Substitutions in a nanobody against an RNase H-like protein

The target is a reverse transcriptase/retrotransposon-derived protein containing an RNase H-like domain, from the rust fungus Austropuccinia psidii MF-1. The sequence used may be a single domain of it.

Target sequence: MTEERVKAYEELEDSLTNAPFLLIPDSKVPFKLYIDACGEGLGAELHQTQIINDKSVEGPICFISRQIKPTEARYGESQVEFLCLVWSLEKLHYYLDGTVFDLITN

The binder is a 120-residue nanobody. Both chains are numbered sequentially, without an antibody numbering scheme.

Starting nanobody: QVQLQESGGGLVQAGGSLRLSCAASGSTFSKNSNGWYRQAPGKQRELVAAILPNRIPFYANSVKGRFTISRDNAANTVYLQMNSLKPEDTAVYYCNVYKRDSDGEGVLYWGQGTQVTVSS

In silico complex, binder last:
């Protein structure tokens, strides 16, 4: 196992160990959709800000990701961002169809 | 392929309105996704609004309640109605279209941009 593969495994293990606590979605609360895209992948996080024990708490509902396809590798920054928006709305239609939500991009 | 042409930009006083148009040739809009982006001097290009098939349109927080994206499929044109304009809305506005081909591969096309200037 190469040093690079060992480091990648350790980073994944740390991420899984420290994963944030997922919120149960509340259909009466607006969603926030965070998207982030680069030349290697698309990512999105679905969040809500809920009132828990009389406190306002923002937290994740779910995370999605995928790799860039070979035919998409030639896209520029704005193209990859719009692709990520379209893809994330397709994947998260269960939550987002017919709703008003905030989009947060880098 | 698809060619996009924006129009409707110009100079307007704060509080005024403009309607941007983006006409396409070489494709129909009804099954495609459309967006409006803007780029102010010295800033990065940012998404303003998007319309996707069978979904409620999206708006950036800075323009919610003031801007409306719409599409006329018969005219093959997407619009951005901009009301209650502020000097901060001054930018070059670009439309795009994301079109999937028969293989399911998507391609983005961009327009050349139209200048919007909001004076105080």
């Amino acid at each position: 196992m190469t040093e690079e593969r060992v480091k990648a495994y350790e980073e994944l293990e740390d991420s899984l160990t420290n994963a944030p606590f997922l919120l149960i979605p509340d259909s009466k609360v607006p969603f926030k959709l965070y998207i982030d895209a680069c030349g290697e992948g698309l990512g999105a996080e679905l969040h809500q800000t809920q009132i828990i024990n009389d406190k306002s708490v923002e937290g994740p509902i779910c995370f999605i990701s995928r790799q860039i396809k070979p035919t998409e590798a030639r896209y520029g920054e704005s193209q990859v961002e719009f692709l990520c928006l379209v893809w994330s709305l397709e994947k998260l239609h269960y939550y987002l169809d017919g709703t008003v939500f905030d989009l947060i991009t880098n | 392929q698809v060619q996009l042409q924006e129009s409707g930009g110009g100079l307007v006083q704060a509080g005024g309105s403009l309607r941007l148009s983006c006409a396409a040739s070489g494709s129909t809009f009804s099954k495609n996704s459309n967006g409006w982006y803007r780029q102010a001097p010295g800033k990065q290009r940012e998404l303003v609004a998007a319309i996707l098939p069978n979904r409620i349109p999206f708006y950036a927080n800075s323009v919610k309640g003031r801007f409306t994206i719409s599409r006329d499929n018969a005219a093959n044109t997407v619009y951005l109605q901009m009301n209650s304009l502020k000097p901060e809305d001054t930018a070059v506005y670009y439309c795009n279209v994301y079109k999937r081909d028969s293989d399911g591969e998507g391609v983005l096309y961009w327009g050349q941009g139209t200048q919007v200037t909001v004076s105080s």

The site centers on a helical stretch of the target, with F82, L83, V86 and L89 forming a hydrophobic surface flanked by S78, Q79, E81 and E90. To one side lie K69, T71, E72 and Y75; to the other, a loop running from D97 to F101 leads into the strand bearing D102 and L103. At the start, binder residues S33, Y37, L47, A50, Y98 and L108 surround target F82, while CDR2 reaches toward the loop and strand.

Every structure and every effect on binding described here comes from a computer model's assessment of the interface, and none has been measured. Each mutant is made from the best design so far, the incumbent, and compared with it. Substitutions always refer to the binder.

The first mutant, R55G+L108I, ranks worse than the starting design. In CDR2, R55 lies against target L89 and forms a salt bridge with target D97; in CDR3, L108 rests on target Q79 and F82. The mutant cannot be placed on the target with confidence. Glycine removes both the charge and the long side chain at 55, a plausible cost, although the move of the side-chain branch at 108 could also contribute.

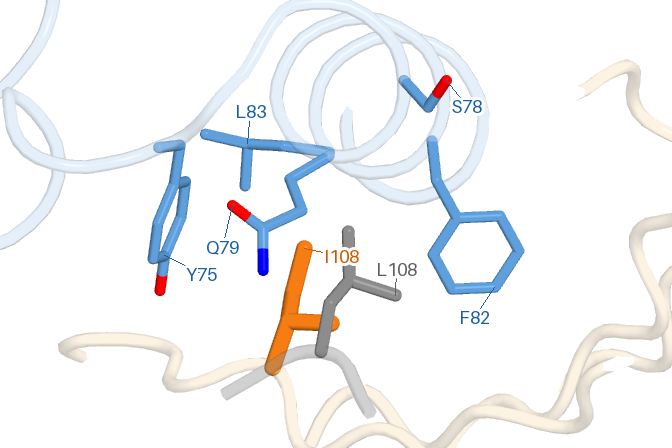
L108I beside target Y75, Q79, F82 and L83, with the old side chain in gray, the new one in orange and target residues in blue. Here and below, any dashes link polar atoms that lie close in one sampled model; the text follows the consensus of the predictions, so the two can differ.

With E105Q+G106T, the modelled interaction gets weaker. These CDR3 neighbors hold one edge of the site, E105 by a hydrogen bond to target T71 and G106 by a backbone hydrogen bond to target Y75. No reliable pose emerges for the mutant. Glutamine gives up a negative charge near target K69, and threonine restricts the backbone while adding a branched, polar side chain. Either might unsettle this edge.

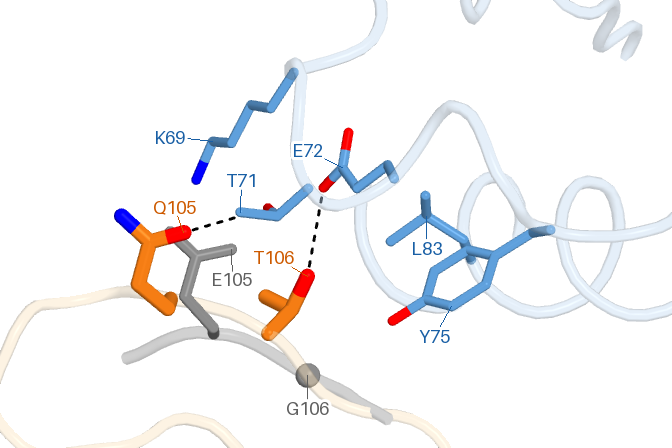
E105Q and G106T near target K69, T71, E72, Y75 and L83.

F58V+G106P is predicted to boost binding. In CDR2, valine keeps the contacts that phenylalanine made with target F101 and L103, so an aromatic ring appears unnecessary there. Proline at 106 preserves the backbone hydrogen bond to target Y75 and adds packing against target L83. Its ring may also stiffen CDR3 in a suitable shape, but the gain belongs to the pair. This mutant becomes the incumbent.

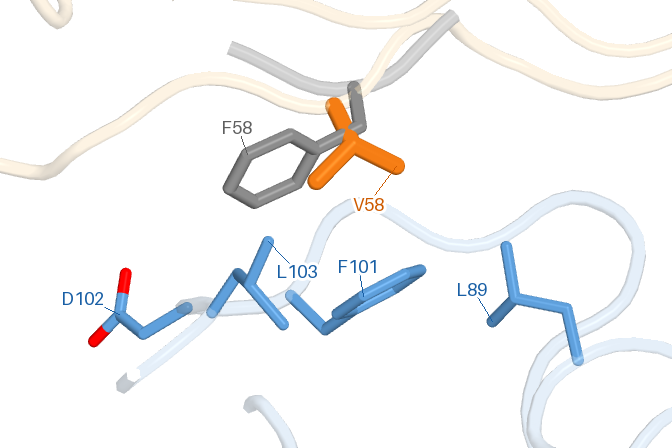
F58V with target L89, F101, D102 and L103.

Y98F+R100E, both in CDR3, is inferior by the score. Phenylalanine covers the same target residues as tyrosine did: F82, L83 and V86. Binder R100, however, had a salt bridge with target E90, and glutamate makes no lasting contact in its place. Binder L108 also loses a contact it has with target Y75 in the incumbent. Putting an acid where a base faced E90 is the most evident chemical fault.

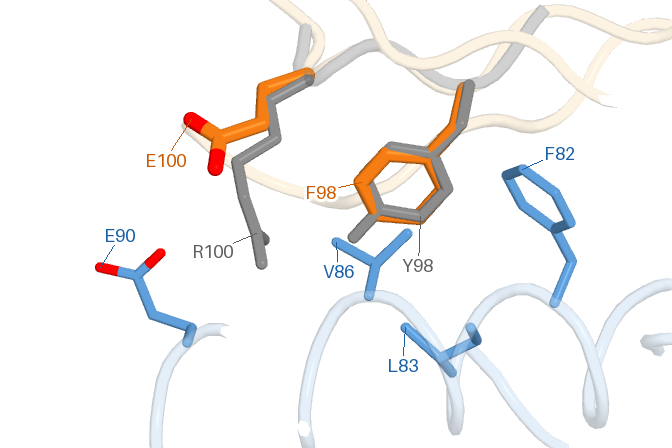
Y98F and R100E with target F82, L83, V86 and E90.

I56A+L108Y ranks below the incumbent. Binder I56 in CDR2 lies across target G98, T99 and V100, whereas the short alanine only grazes T99. Tyrosine at 108 retains leucine's packing on target Y75, Q79 and F82 and adds hydrogen bonds to the backbone of target Q79 and L83. Binder P106 gains packing on target Y75, but framework Y37 loses its hydrogen bond to target E81. The new contacts apparently fail to repay what is lost elsewhere.

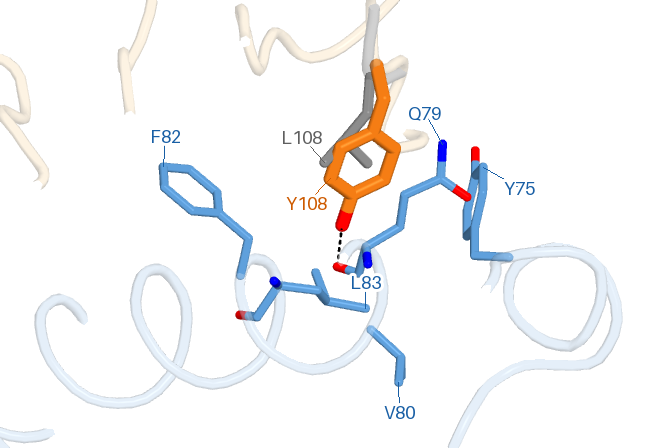
L108Y with target Y75, Q79, V80, F82 and L83.

The CDR2 pair L52W+Y59N is predicted to be severely damaging. L52 sits on target V86 and L89, within the hydrophobic surface, while Y59 has only a glancing contact with target L103. The model finds no convincing complex for the mutant. Tryptophan may be too large for the space against the helix, though asparagine at 59 could instead disturb the nanobody's own structure.

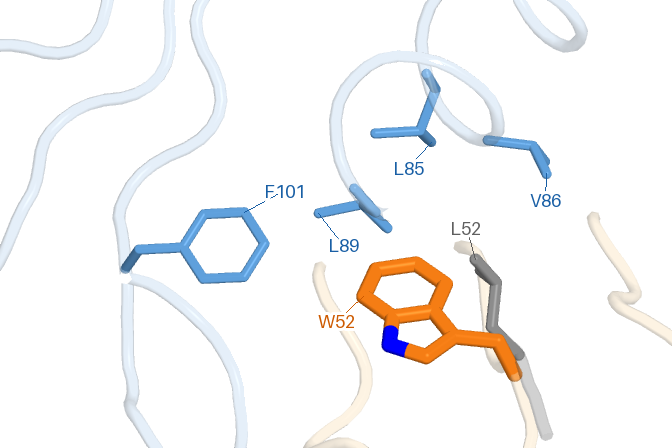
L52W with target L85, V86, L89 and F101.

Y98F+R100Q is predicted to diminish binding. Phenylalanine again matches tyrosine's contacts with target F82, L83 and V86, and binder L108 again parts from target Y75. Glutamine at 100 is long and polar but uncharged, and it finds no steady partner to replace the salt bridge with target E90. Charge repulsion is therefore not needed for a loss at this pair of positions.

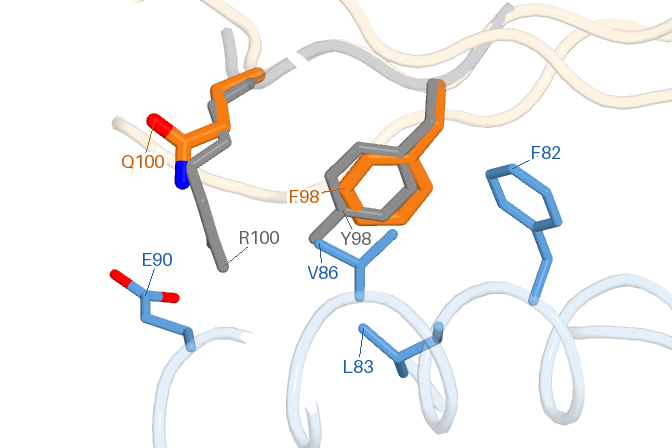
Y98F and R100Q with target F82, L83, V86 and E90.

L52F+V58P is predicted to be tolerated, ranking about level with the incumbent. Phenylalanine at 52 keeps leucine's contact with target L89 and trades V86 for F82 and L85. Proline at 58 lies against target F101 and L103, as valine did, while binder L108 loses target Y75. One set of nonpolar contacts seems to have been exchanged for an equivalent set, and the incumbent stays.

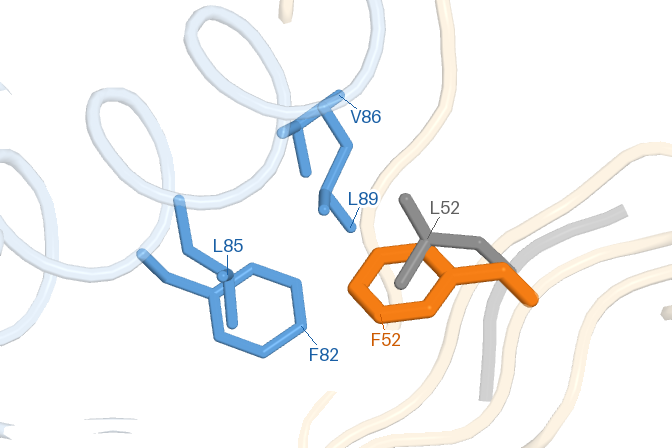
L52F with target F82, L85, V86 and L89.

For S33M+P106M, the modelled interaction gets far weaker. The small S33 in CDR1 abuts target F82, and P106 provides the backbone hydrogen bond to target Y75 and the packing on L83. With both replaced, the pose becomes uncertain. Long, flexible methionines might crowd the interface, and losing proline could loosen CDR3, but there are no dependable contacts to tell these explanations apart.

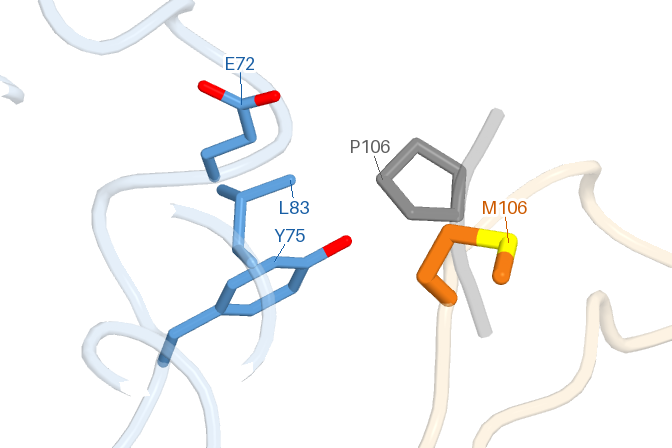
P106M with target E72, Y75 and L83.

Y98F+R100S also ranks worse. Serine is too short to stand in for arginine at target E90 and makes no persistent contact. Phenylalanine keeps the packing on target F82, L83 and V86, and binder L108 loses target Y75. Acidic, amide and small polar replacements at 100 thus all forfeit the salt bridge and all lose ground. That points to a need for positive charge, but each comes with Y98F, so the missing tyrosine hydroxyl remains a possible cause.

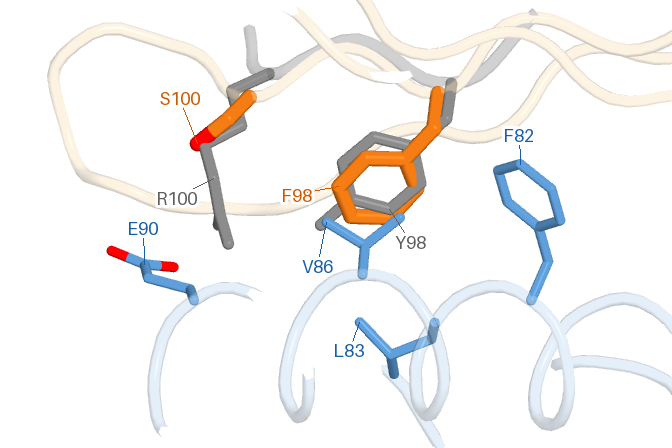
Y98F and R100S with target F82, L83, V86 and E90.

Y59L+L108I is superior by the score. Leucine at 59 gives up tyrosine's marginal contact with target L103. Isoleucine at 108 packs only on target Q79, where leucine also reached Y75 and F82. Since contacts are lost, they do not explain the improvement. The result does suggest that R55G was the greater liability in the first mutant, although the background now differs. Both substitutions pass into the new incumbent.

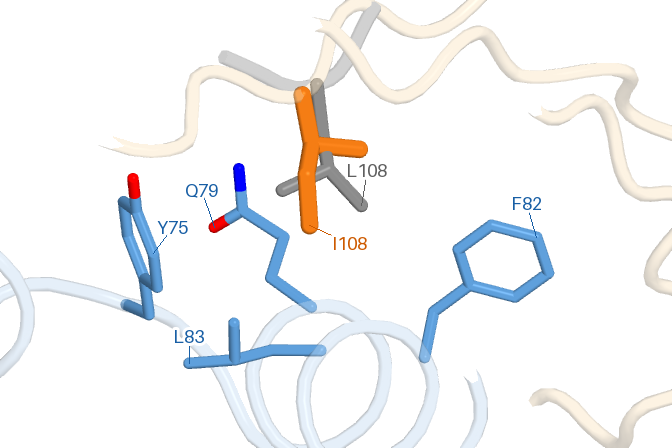
L108I with target Y75, Q79, F82 and L83.

N34L+V58Y ranks far worse. N34 in CDR1 only brushes target F82, while V58 packs against target F101 and L103. The mutant has no trustworthy pose. The starting design accommodated phenylalanine at 58, so ring size alone is an incomplete explanation. The added hydroxyl may be unwelcome on this nonpolar patch, or leucine at 34 may alter how CDR1 is supported.

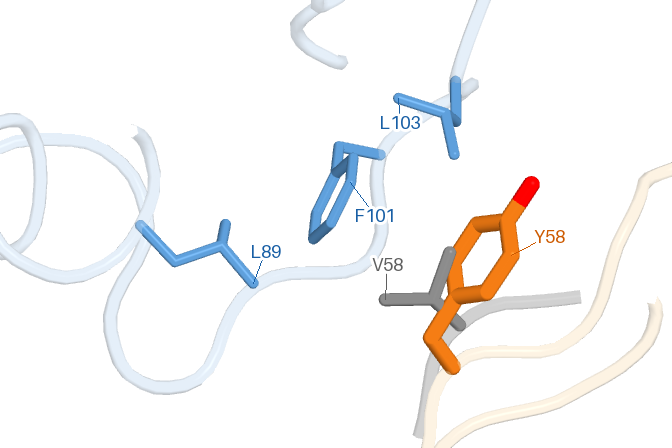
V58Y with target L89, F101 and L103.

S33D+V58M is predicted to diminish binding sharply. In the current incumbent S33 lightly touches target F82 and V86, and V58 still rests on target F101 and L103. Again the model cannot settle on a complex. Aspartate would bring a charge against a hydrophobic surface, which is usually costly. Methionine preserves the nonpolar character of 58, making it the less obvious suspect, but its effect is not isolated.

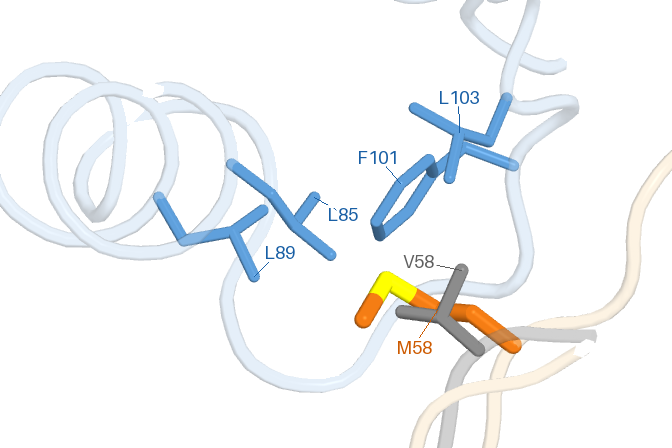
V58M with target L85, L89, F101 and L103.

The CDR1 pair S33M+G35F is inferior to the incumbent by the score. Both original residues make only faint contact around target F82. Their replacements make more: M33 packs on target V86 and E90, and F35 on target F82, V86 and L89. The nanobody shifts, however. Binder Y37 loses its packing on target S78 and its hydrogen bond to E81, binder L47 moves from target F82 to L103, and binder I108 reaches target F82. The added bulk seems to win local contacts by displacing the framework from a better seat.

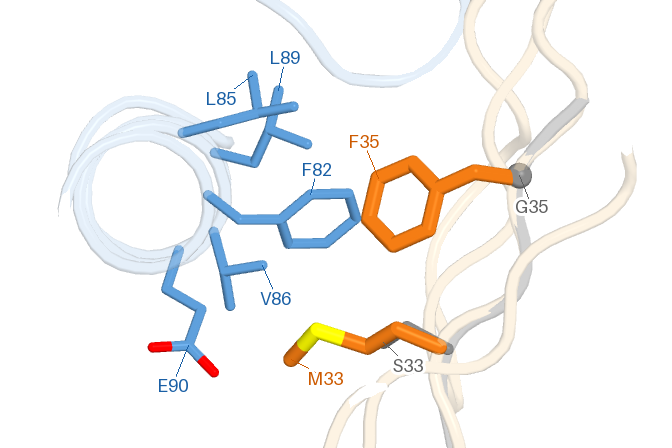
S33M and G35F with target F82, L85, V86, L89 and E90, the old binder laid onto the new pose.

With L52N+Y98G, the modelled interaction is much weaker. Binder L52 covers target V86 and L89, and binder Y98 covers target F82, L83 and V86. No credible pose survives their replacement. A polar amide at one position and no side chain at the other would leave much of the hydrophobic surface without a partner, the likely reason for so large a loss.

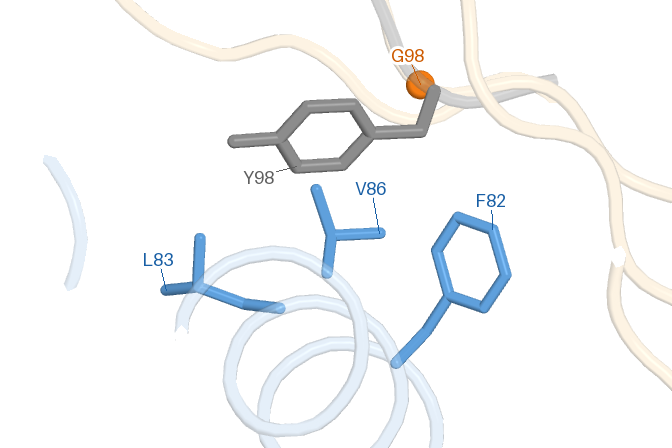
Y98G with target F82, L83 and V86.

Y98L+I108Q is predicted to be advantageous. Leucine at 98 retains the packing on target F82, L83 and V86, so these contacts do not require an aromatic ring. Glutamine at 108 lies against target Q79, as isoleucine did, and adds a hydrogen bond to its backbone. Binder S33 also regains firm contact with target F82. A smaller hydrophobe may let the helix sit closer while the amide suits the polar margin, though neither is tested alone. The pair is kept.

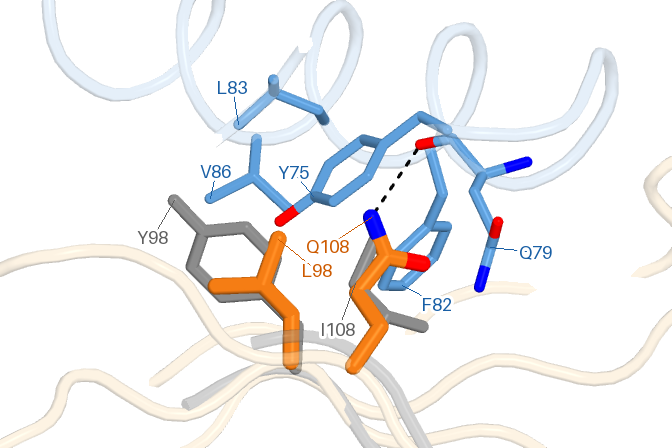
Y98L and I108Q with target Y75, Q79, F82, L83 and V86.

This last incumbent is the best design overall, differing from the start by F58V+Y59L+Y98L+G106P+L108Q. It ranks far better than the starting nanobody, and its predicted interface is moderately confident.

Final nanobody: QVQLQESGGGLVQAGGSLRLSCAASGSTFSKNSNGWYRQAPGKQRELVAAILPNRIPVLANSVKGRFTISRDNAANTVYLQMNSLKPEDTAVYYCNVLKRDSDGEPVQYWGQGTQVTVSS

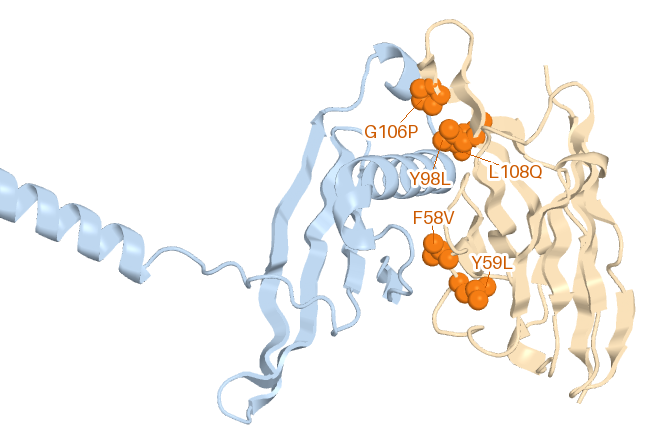
The final complex, with the target in pale blue, the binder in pale orange and side chains that differ from the start as orange spheres.

Against this target, the predictions favor a close, mostly nonpolar fit around F82 and the neighboring L83, V86 and L89. Binder S33, Y37, L47, A50, N96 and L98 enclose target F82, and L52 continues the cover along the helix. Positions 52 and 98 suit medium-sized hydrophobes such as leucine, with 33 and 35 left small. Toward the target's loop and strand, the favored residues are isoleucine at 56 and a compact nonpolar side chain at 58.

Around that center, the predictions favor keeping the polar partners: binder R55 for target D97, K64 for D102, R100 for E90, Y37 for E81, and E105 for K69 and T71, although E105 also lies near the like charge of target E72. Proline at 106 and glutamine at 108 join framework W110 along the edge formed by target Y75, S78 and Q79. With the caution that every substitution was tested in a pair, the changes to avoid are removing either arginine, putting bulk or charge into CDR1 opposite the helix, placing tryptophan at 52, and stripping the hydrophobic side chains from 52, 56 or 98.